Interviewer: The target is a DNA-binding HxlR family transcriptional regulator from Methanococcus maripaludis.

Its sequence is: MSILKLLSKAYATDVLNLLNERGEMYFGEILNELDIHKSNLSKLLAEIEENGLVSLKEVSENKRMPKKYYKLTKKGLEILNKCNEIEKIQSENE

The starting minibinder is: SDEEFGDLDFDFEAFVKRVIAIAKAGKPLPDKILDKIAKLPPNAKKLARQAYKYPDKAEELIN

Structure prediction before any mutation:
């Protein structure tokens, strides 16, 4: 999948920025921070993980659905930094 | 939700690569490309415009 196609989606950089600010987060925490439908976040995170921008860790708790934890990868941080650099240059030239 | 959360209906990376090539050549964007950019969802539109204005930086996202 294309990184540019992924970055063109709503909330894609918001998720990356949030993980950069907060570190590892479980799905429910990300959902509470973003005004996004649960199904759209689930699909977006799957695509972000498929492109190697986040890593997924599932933590089982007794008798309950496992919690899915997401963390920014090195590749994800590099991509986010490039996005933020472009935004910074653009804001400085306006 | 389809436009902003779903896949674009064309090869966006190939499109942005073409915008970068035009920018590096020092050429203005043809009207056909400008019209397509204007119809993109907000984040796609921003990326395409940034690719024209800062082609070297935008190219780093591809590589």
């Amino acid at each position: 999948m294309s990184i540019l196609k992924l970055l063109s989606k709503a909330y894609a950089t918001d998720v990356l920025n949030l993980l950069n600010e907060r570190g590892e987060m479980y799905f429910g925490e990300i959902l509470n921070e973003l005004d996004i439908h649960k199904s759209n976040l689930s699909k977006l995170l799957a695509e972000i993980e498929e492109n190697g921008l986040v890593s997924l860790k599932e933590v089982s708790e007794n008798k309950r659905m496992p919690k899915k934890y997401y963390k920014l990868t090195k590749k994800g941080l590099e991509i986010l930094n490039k996005c933020n650099e472009i935004e910074k240059i653009q804001s400085e030239n306006e | 939700s389809d436009e902003e959360f779903g896949d674009l209906d064309f090869d966006f990376e190939a499109f942005v690569k073409r915008v970068i090539a035009i920018a590096k050549a020092g050429k203005p964007l043809p009207d056909k490309i400008l019209d397509k950019i204007a119809k993109l969802p907000p984040n796609a539109k921003k990326l395409a415009r940034q690719a024209y204005k800062y082609p070297d930086k935008a190219e780093e996202l591809i590589n």

Designer: All the structures and binding effects we discuss are predicted by computer rather than measured.

Interviewer: The first candidate puts serine in place of the binder's Glu13 and tyrosine in place of Ala58. What happens?

Designer: Glu13, in helix 1, hydrogen-bonds to target Ser2, while Ala58, in helix 4, grazes target Ile86. Predicted binding is far weaker. No reliable bound arrangement emerges, so contacts cannot show which substitution is responsible.

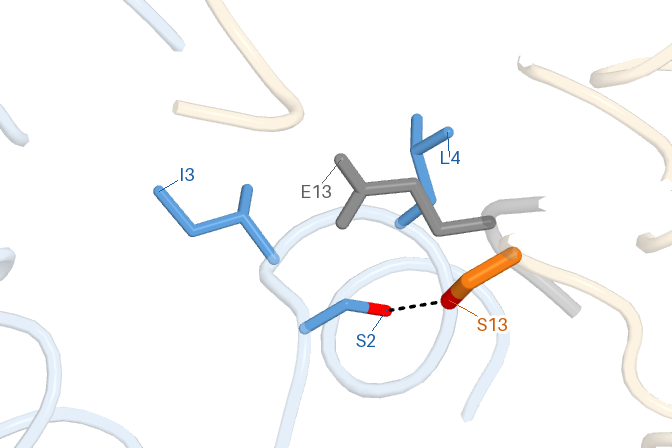
Serine in place of Glu13 near target Ser2, Ile3 and Leu4, with the old side chain gray, the new one orange and target residues blue. In every panel, a dashed line is a polar contact in that particular model; the text follows the consensus of the predictions, so the two can differ.

Interviewer: What about leucine in place of Ala44 and lysine in place of Glu60?

Designer: Ala44, in helix 3, brushes target Ser8. Glu60 rests against target Lys82, hydrogen-bonds to it through its backbone, and lies near the like-charged target Glu85. This candidate comes out far behind in the prediction, with no dependable pose. Any benefit from relieving that repulsion is hidden.

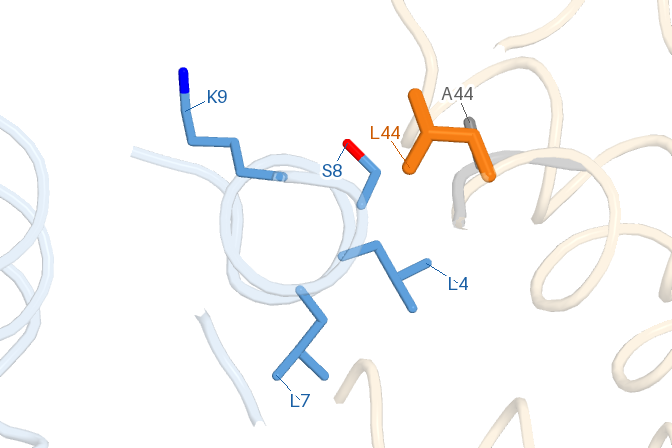
Leucine in place of Ala44, overlaid on the earlier pose beside target Leu7, Ser8 and Lys9.

Interviewer: And leucine in place of Phe12, with glycine in place of Ala44?

Designer: Phe12, in helix 1, lies against target Leu4 and Ser8, and Ala44 skims that serine. The modelled interaction gets much weaker, and the binder's placement becomes uncertain. Lost nonpolar surface or a helix loosened by glycine could be responsible.

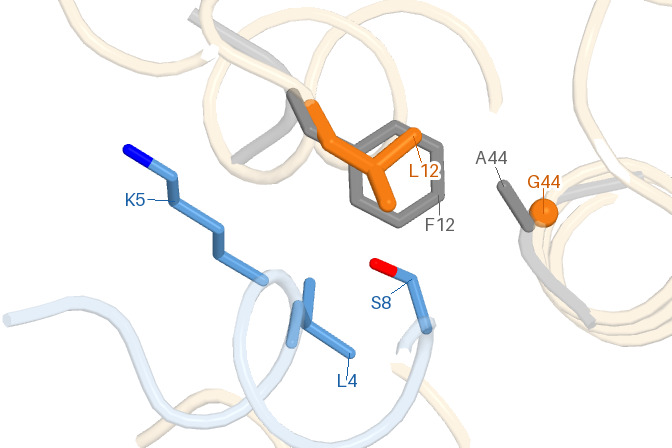
Leucine in place of Phe12 and glycine in place of Ala44, overlaid on the earlier pose near target Leu4, Lys5 and Ser8.

Interviewer: How about glutamine in place of Gly6 and tryptophan in place of Asn43?

Designer: Gly6, in the N-terminal loop, hydrogen-bonds through its backbone to target Lys9. Asn43, in helix 3, bonds to that lysine's backbone and contacts target Ser8. Predicted binding is greatly reduced, leaving no trustworthy complex. Either larger side chain might crowd this close approach.

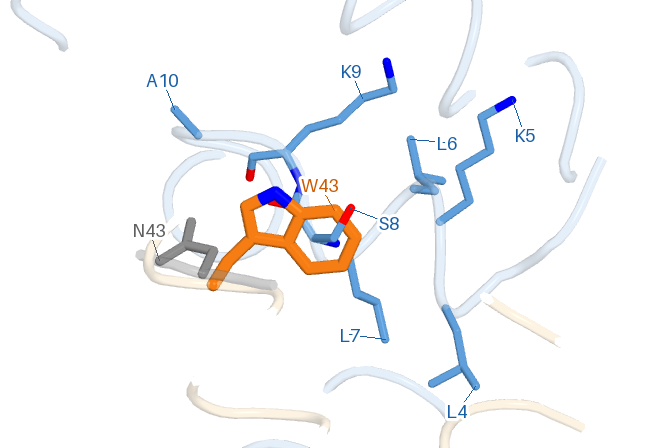
Tryptophan in place of Asn43, overlaid on the earlier pose along target Leu4 through Ala10.

Interviewer: What does methionine in place of Leu8 do, alongside tyrosine in place of Ala58?

Designer: Leu8, in the loop, lightly touches target Lys5 and Ser8, as Ala58 does target Ile86. The pair is predicted to diminish binding sharply, with no convincing pose. Both candidates containing Tyr58 fare badly, which casts suspicion on its bulky ring, though neither isolates it.

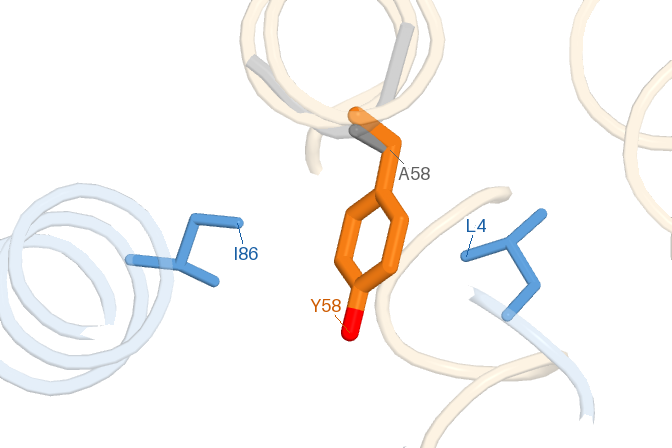
Tyrosine in place of Ala58 near target Leu4 and Ile86.

Interviewer: And leucine in place of Phe5 alone?

Designer: Phe5, also in the loop, nestles against target Ala10, Tyr11, Ile36 and Asn40. Predicted binding is far stronger, making this the incumbent. Leu5 still contacts Asn40 and forms a backbone-to-backbone hydrogen bond with Ala10. Binder Asp7 gains a salt bridge to target Lys43, and Leu8 a backbone hydrogen bond to target Lys5. The smaller side chain probably lets the loop settle into better bonding geometry.

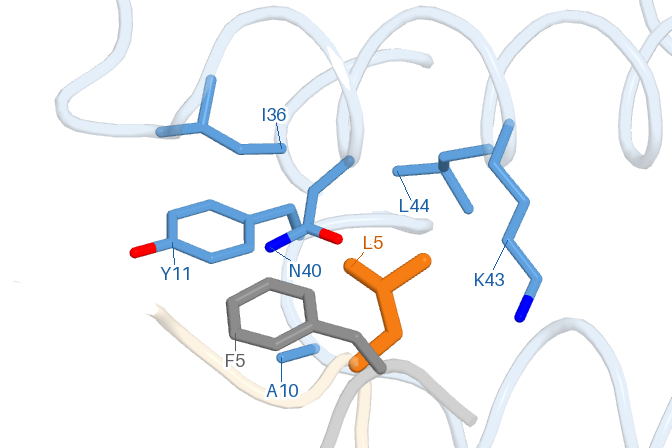
Leucine in place of Phe5 among target Ala10, Tyr11, Ile36 and Asn40.

Interviewer: From there, what about alanine in place of Leu5 and leucine in place of Ala58?

Designer: Leu5 holds target Ala10 and Asn40, and Ala58 just reaches target Ile86. Predicted binding is essentially unchanged, so the incumbent stays. Ala5 only grazes target Lys9, and the loop's newly gained bonds disappear. Leu58 brushes target Leu4 and Ile86, while binder Leu61 shifts from target Leu4 to Ile79 and Cys83. Losses and gains may cancel.

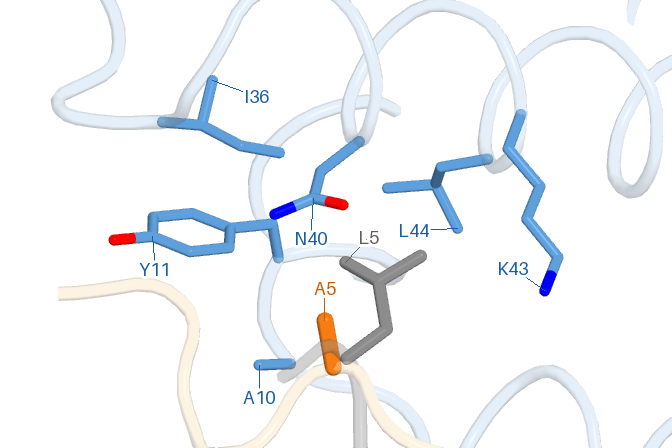
Alanine in place of Leu5, with target Ala10, Tyr11, Ile36 and Asn40.

Interviewer: Next is asparagine in place of Asp2, with methionine in place of Ala58.

Designer: Asp2, in the loop, has no consistent partner, and Ala58 skims target Ile86. This candidate comes out ahead in the prediction, and both substitutions carry forward. Asn2 grazes target Lys43, and Met58 target Leu4 and Ile86. Binder Leu61 again trades target Leu4 for Ile79 and Cys83. A longer, flexible residue at 58 may adjust the helix's seating, but the credit cannot be divided.

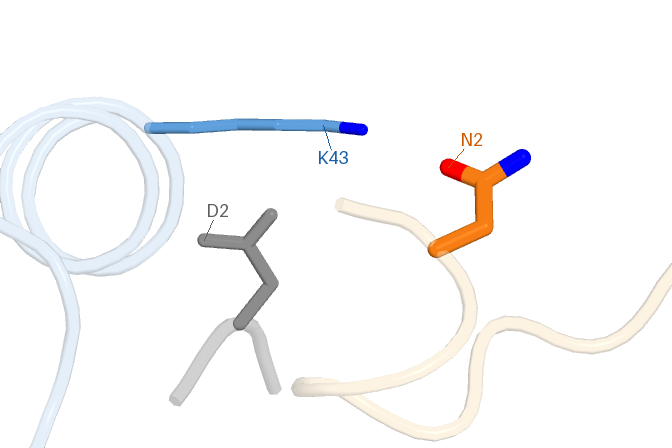
Asparagine in place of Asp2 near target Lys43, with the old binder overlaid on the new pose.

Interviewer: What about aspartate in place of both Ser1 and Leu5?

Designer: Ser1's backbone hydrogen-bonds to target Asn40, and Leu5 engages target Ala10 and Asn40. The modelled interaction gets far weaker. Neither aspartate finds a steady partner, and binder Glu4 loses target Tyr11, Ile36 and His37. Added charge may dislodge the loop's tip from this partly nonpolar patch.

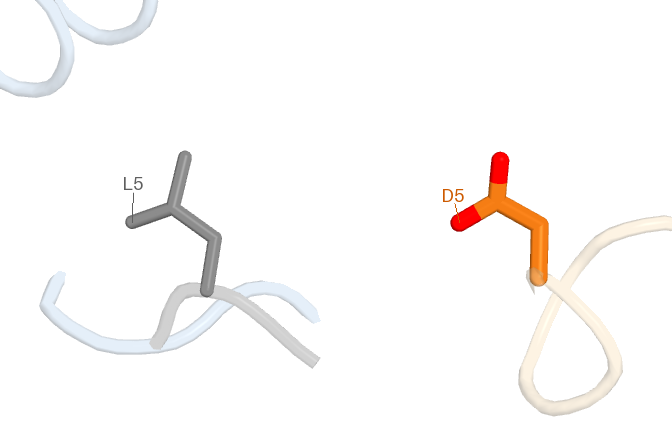
Aspartate in place of Leu5, with the old binder overlaid on the new pose.

Interviewer: And glutamate in place of Leu5, plus tryptophan in place of Leu61?

Designer: Leu5 sits at target Ala10 and Asn40, while Leu61, in helix 4, meets target Leu7, Ile79, Lys82 and Cys83. Predicted binding is sharply reduced. Trp61 exchanges Ile79 for target Leu4, but Glu5 makes no lasting contact and binder Glu4 again lets go. That suggests trouble with charge at position 5, without clearing tryptophan.

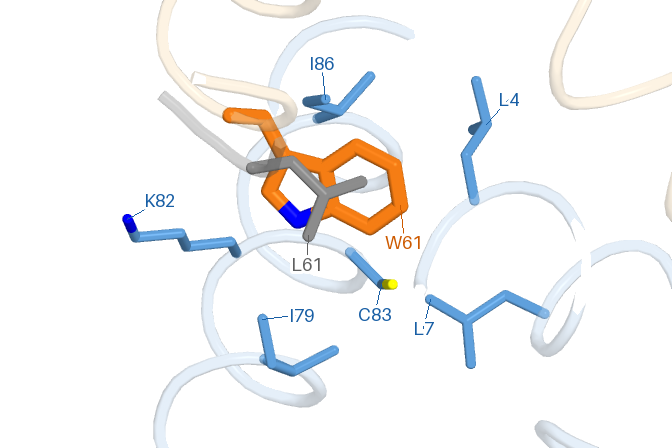
Tryptophan in place of Leu61 among target Leu4, Leu7, Ile79, Lys82 and Cys83.

Interviewer: How do alanine in place of Val16 and glutamine in place of Asn43 fare?

Designer: Val16, in helix 1, leans on target Leu4. Asn43 contacts target Ser8 and the Lys9 backbone. Predicted binding is improved, and this becomes the incumbent. Ala16 hardly reaches Leu4, while Gln43 hydrogen-bonds to the backbone of target Leu7 and lies along Ser8 and Lys9. Binder Asn2 gains a hydrogen bond to target Asn40, and binder Phe10 and Phe12 engage target Lys5. Glutamine's extra reach may help, although neither substitution appears alone.

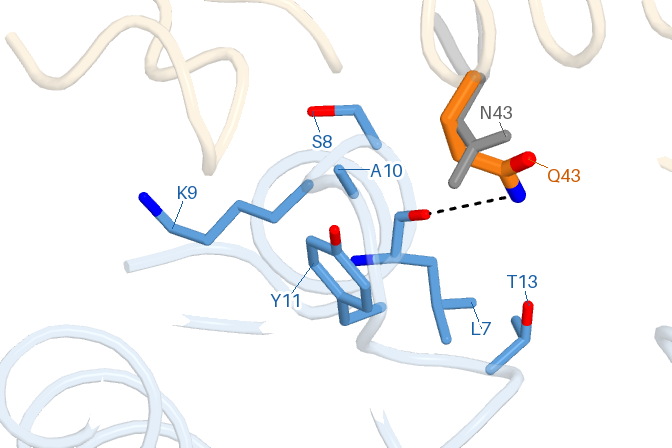
Glutamine in place of Asn43 beside target Leu7, Ser8 and Lys9.

Interviewer: What happens with lysine in place of Leu8?

Designer: Leu8 hydrogen-bonds through its backbone to target Lys5. The substitution is predicted to diminish binding greatly. That bond survives, but the loop's tip comes loose: Asn2 loses its bond to target Asn40, and Glu4 loses target Ile36 and the His37 backbone. A positive charge near the target's lysines plausibly displaces the loop.

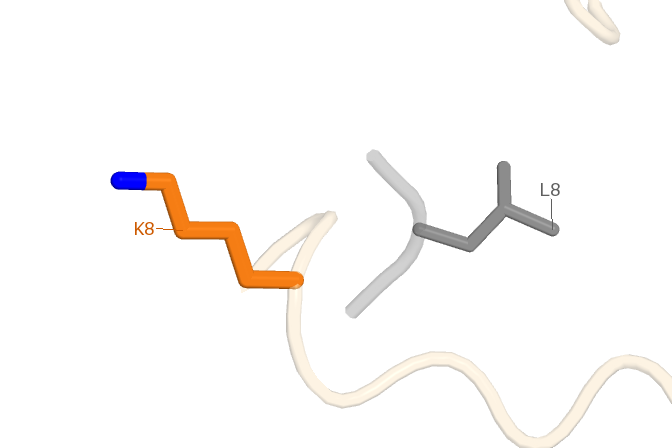
Lysine in place of Leu8, with the old binder overlaid on the new pose.

Interviewer: And glutamine in place of Leu8, with valine in place of Ala44?

Designer: Both old residues make backbone hydrogen bonds, Leu8 to target Lys5 and Ala44 now to target Ser8. The candidate falls far behind in the prediction. Both bonds give way to glancing contact, and the same tip contacts vanish. Position 8 may need a nonpolar side chain, and branched valine may fit this helix poorly.

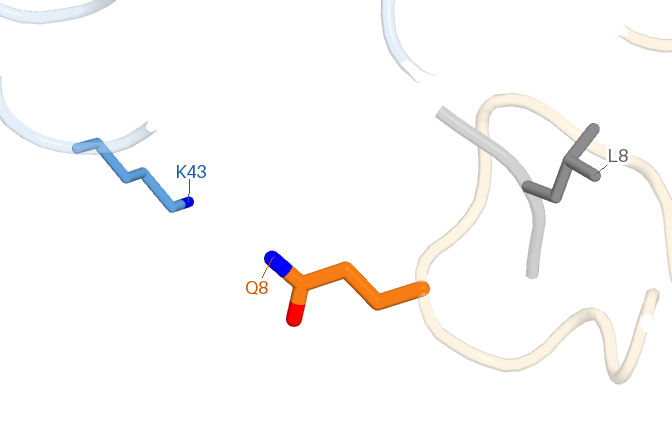
Glutamine in place of Leu8, with target Lys43 and the old binder overlaid on the new pose.

Interviewer: What about asparagine in place of Leu5 and phenylalanine in place of Leu61?

Designer: Leu5 meets target Ala10 and Asn40, and Leu61 target Leu7, Ile79, Lys82 and Cys83. Predicted binding is much weaker. Phe61 adds target Leu4 and Ile86, yet Asn5 has no stable partner and the tip contacts break. Even uncharged polarity at position 5 seems unwelcome, though the pairing leaves doubt.

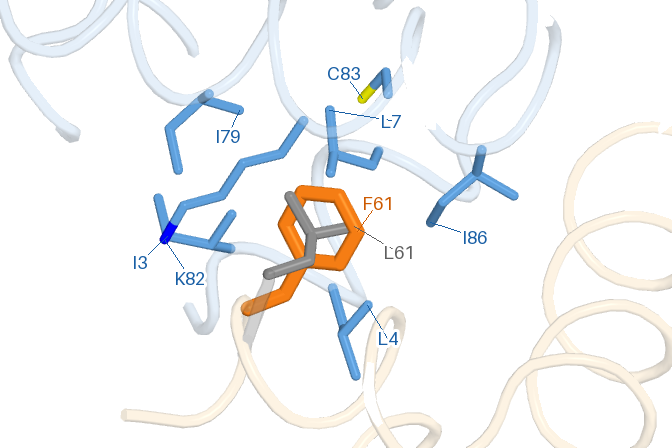
Phenylalanine in place of Leu61 among target Leu4, Leu7, Ile79, Lys82, Cys83 and Ile86.

Interviewer: Then methionine in place of Phe10 and glutamine in place of Glu13?

Designer: Phe10, in the loop, bonds through its backbone to target Lys5, and Glu13 rests on target Ser2. The modelled interaction holds about level, and neither substitution is kept. Both contacts persist, suggesting that neither the ring nor the charge is essential.

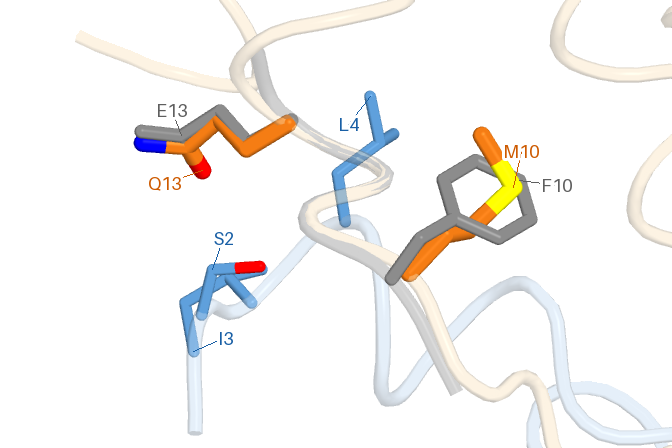
Glutamine in place of Glu13 and methionine in place of Phe10, with target Ser2, Ile3 and Leu4.

Interviewer: How does valine in place of Leu8 do?

Designer: Leu8 supplies its backbone bond to target Lys5. Predicted binding is about the same, so leucine stays. Val8 instead presses against Lys5, while binder Asp7 loses its salt bridge to target Lys43 and Phe10 its bond to Lys5. A compact aliphatic residue apparently supports the loop well enough.

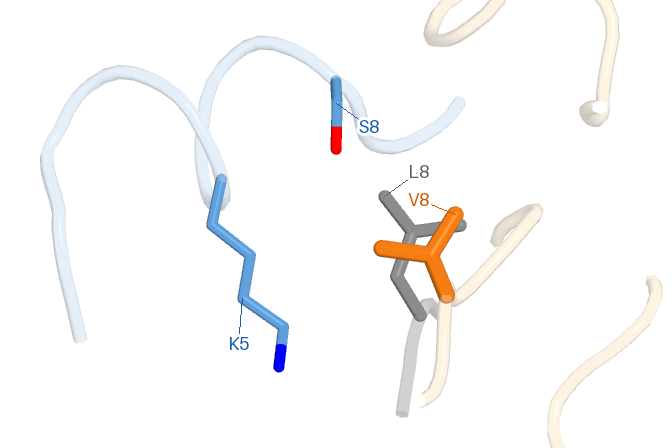
Valine in place of Leu8 beside target Lys5 and Ser8.

Interviewer: And phenylalanine in place of Leu8?

Designer: Against the incumbent, with Leu8 bonded to target Lys5, predicted binding is far weaker. Phe8 has no steady target contact, and binder Asn2 and Glu4 lose their tip contacts. Being nonpolar seems insufficient here, as size and shape probably matter too.

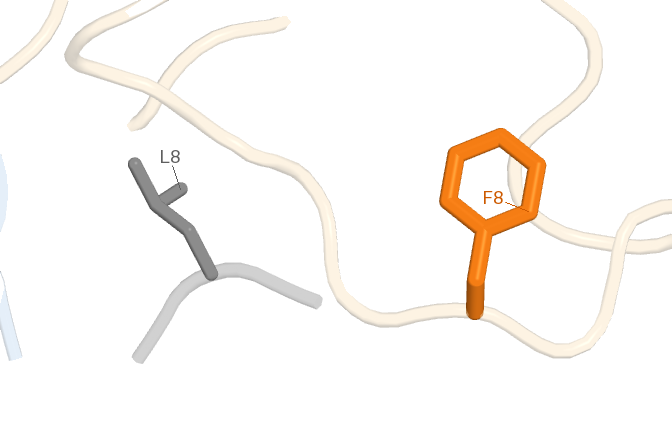
Phenylalanine in place of Leu8, with the old binder overlaid on the new pose.

Interviewer: What about aspartate in place of Phe10?

Designer: Phe10 offers its backbone to target Lys5. The modelled interaction gets much weaker. Asp10 merely brushes that lysine despite their opposite charges, and the tip contacts are lost. Since methionine is tolerated, a nonpolar side chain here may help organize the loop.

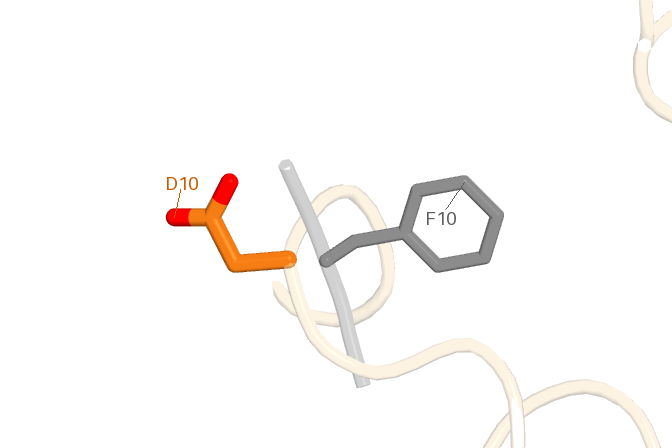
Aspartate in place of the binder's Phe10.

Interviewer: And asparagine in place of Glu13?

Designer: Glu13 lies against target Ser2. This candidate comes out behind in the prediction. Asn13 keeps that contact, but binder Phe10 loses its bond to target Lys5. With glutamine tolerated and serine part of a losing pair, length may matter more than charge.

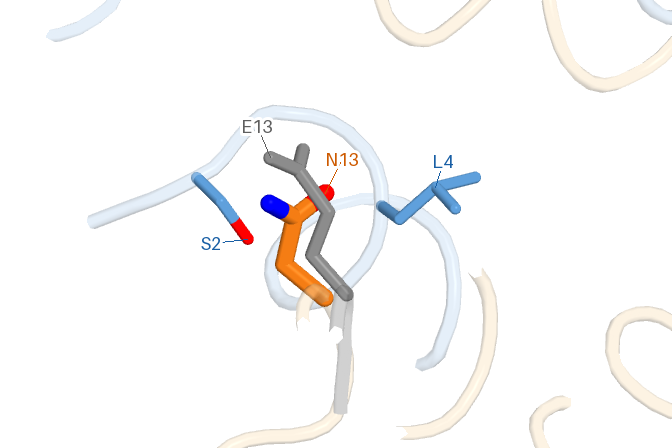
Asparagine in place of Glu13 near target Ser2 and Leu4.

Interviewer: Which design is best overall?

Designer: The incumbent carrying Asn2, Leu5, Ala16, Gln43 and Met58. Its predicted binding is far stronger than the starting design's, and its interface is modelled with confidence.

Its sequence is: SNEELGDLDFDFEAFAKRVIAIAKAGKPLPDKILDKIAKLPPQAKKLARQAYKYPDKMEELIN

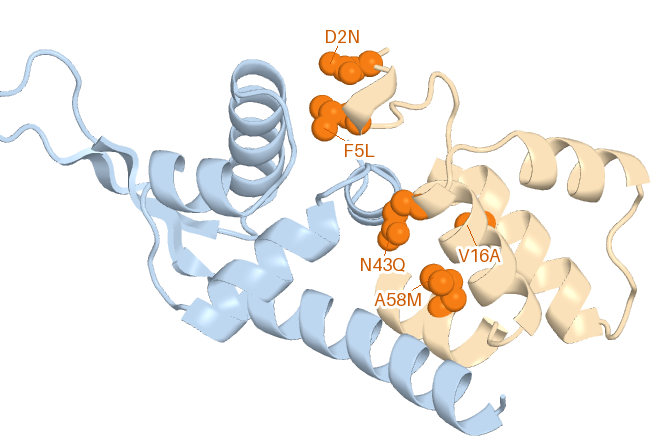
The whole final complex, with the target pale blue, the binder pale orange and side chains that differ from the start as orange spheres.

Interviewer: What does this target want from a binder?

Designer: The predictions favor a well-seated N-terminal loop. Binder Asn2 and Glu4 hydrogen-bond around target His37 and Asn40, Asp7 pairs with target Lys9 and Lys43, and the loop's backbone bonds to target Lys5 and Ala10. Nonpolar side chains appear to support this: leucine at binder position 5, the clearest single gain, leucine or valine at 8, and phenylalanine or methionine at 10.

In the helices, binder Phe12, Leu47, Leu61 and Ile62 cover the patch around target Leu4, Leu7 and Ser8, with Leu61 extending to target Ile79 and Cys83. Binder Gln43 and Ala44 bond to the target's backbone, and position 13 seems to suit a long polar residue. Binder Lys46 and Lys57 form salt bridges with target Glu87 and Glu85, while Gln50 and Tyr54 meet the target helix from Ile86 to Gln90, although no candidate varies those four.

The predictions argue against phenylalanine at binder positions 5 or 8, lysine at 8, aspartate at 10 and asparagine at 13. Less firmly, because the evidence comes from pairs, they disfavor polar residues at 5, tyrosine at 58 and replacing Ala44. Above all, they favor keeping the loop's tip against the target, since every candidate that loses it falls far behind, even with added contacts elsewhere.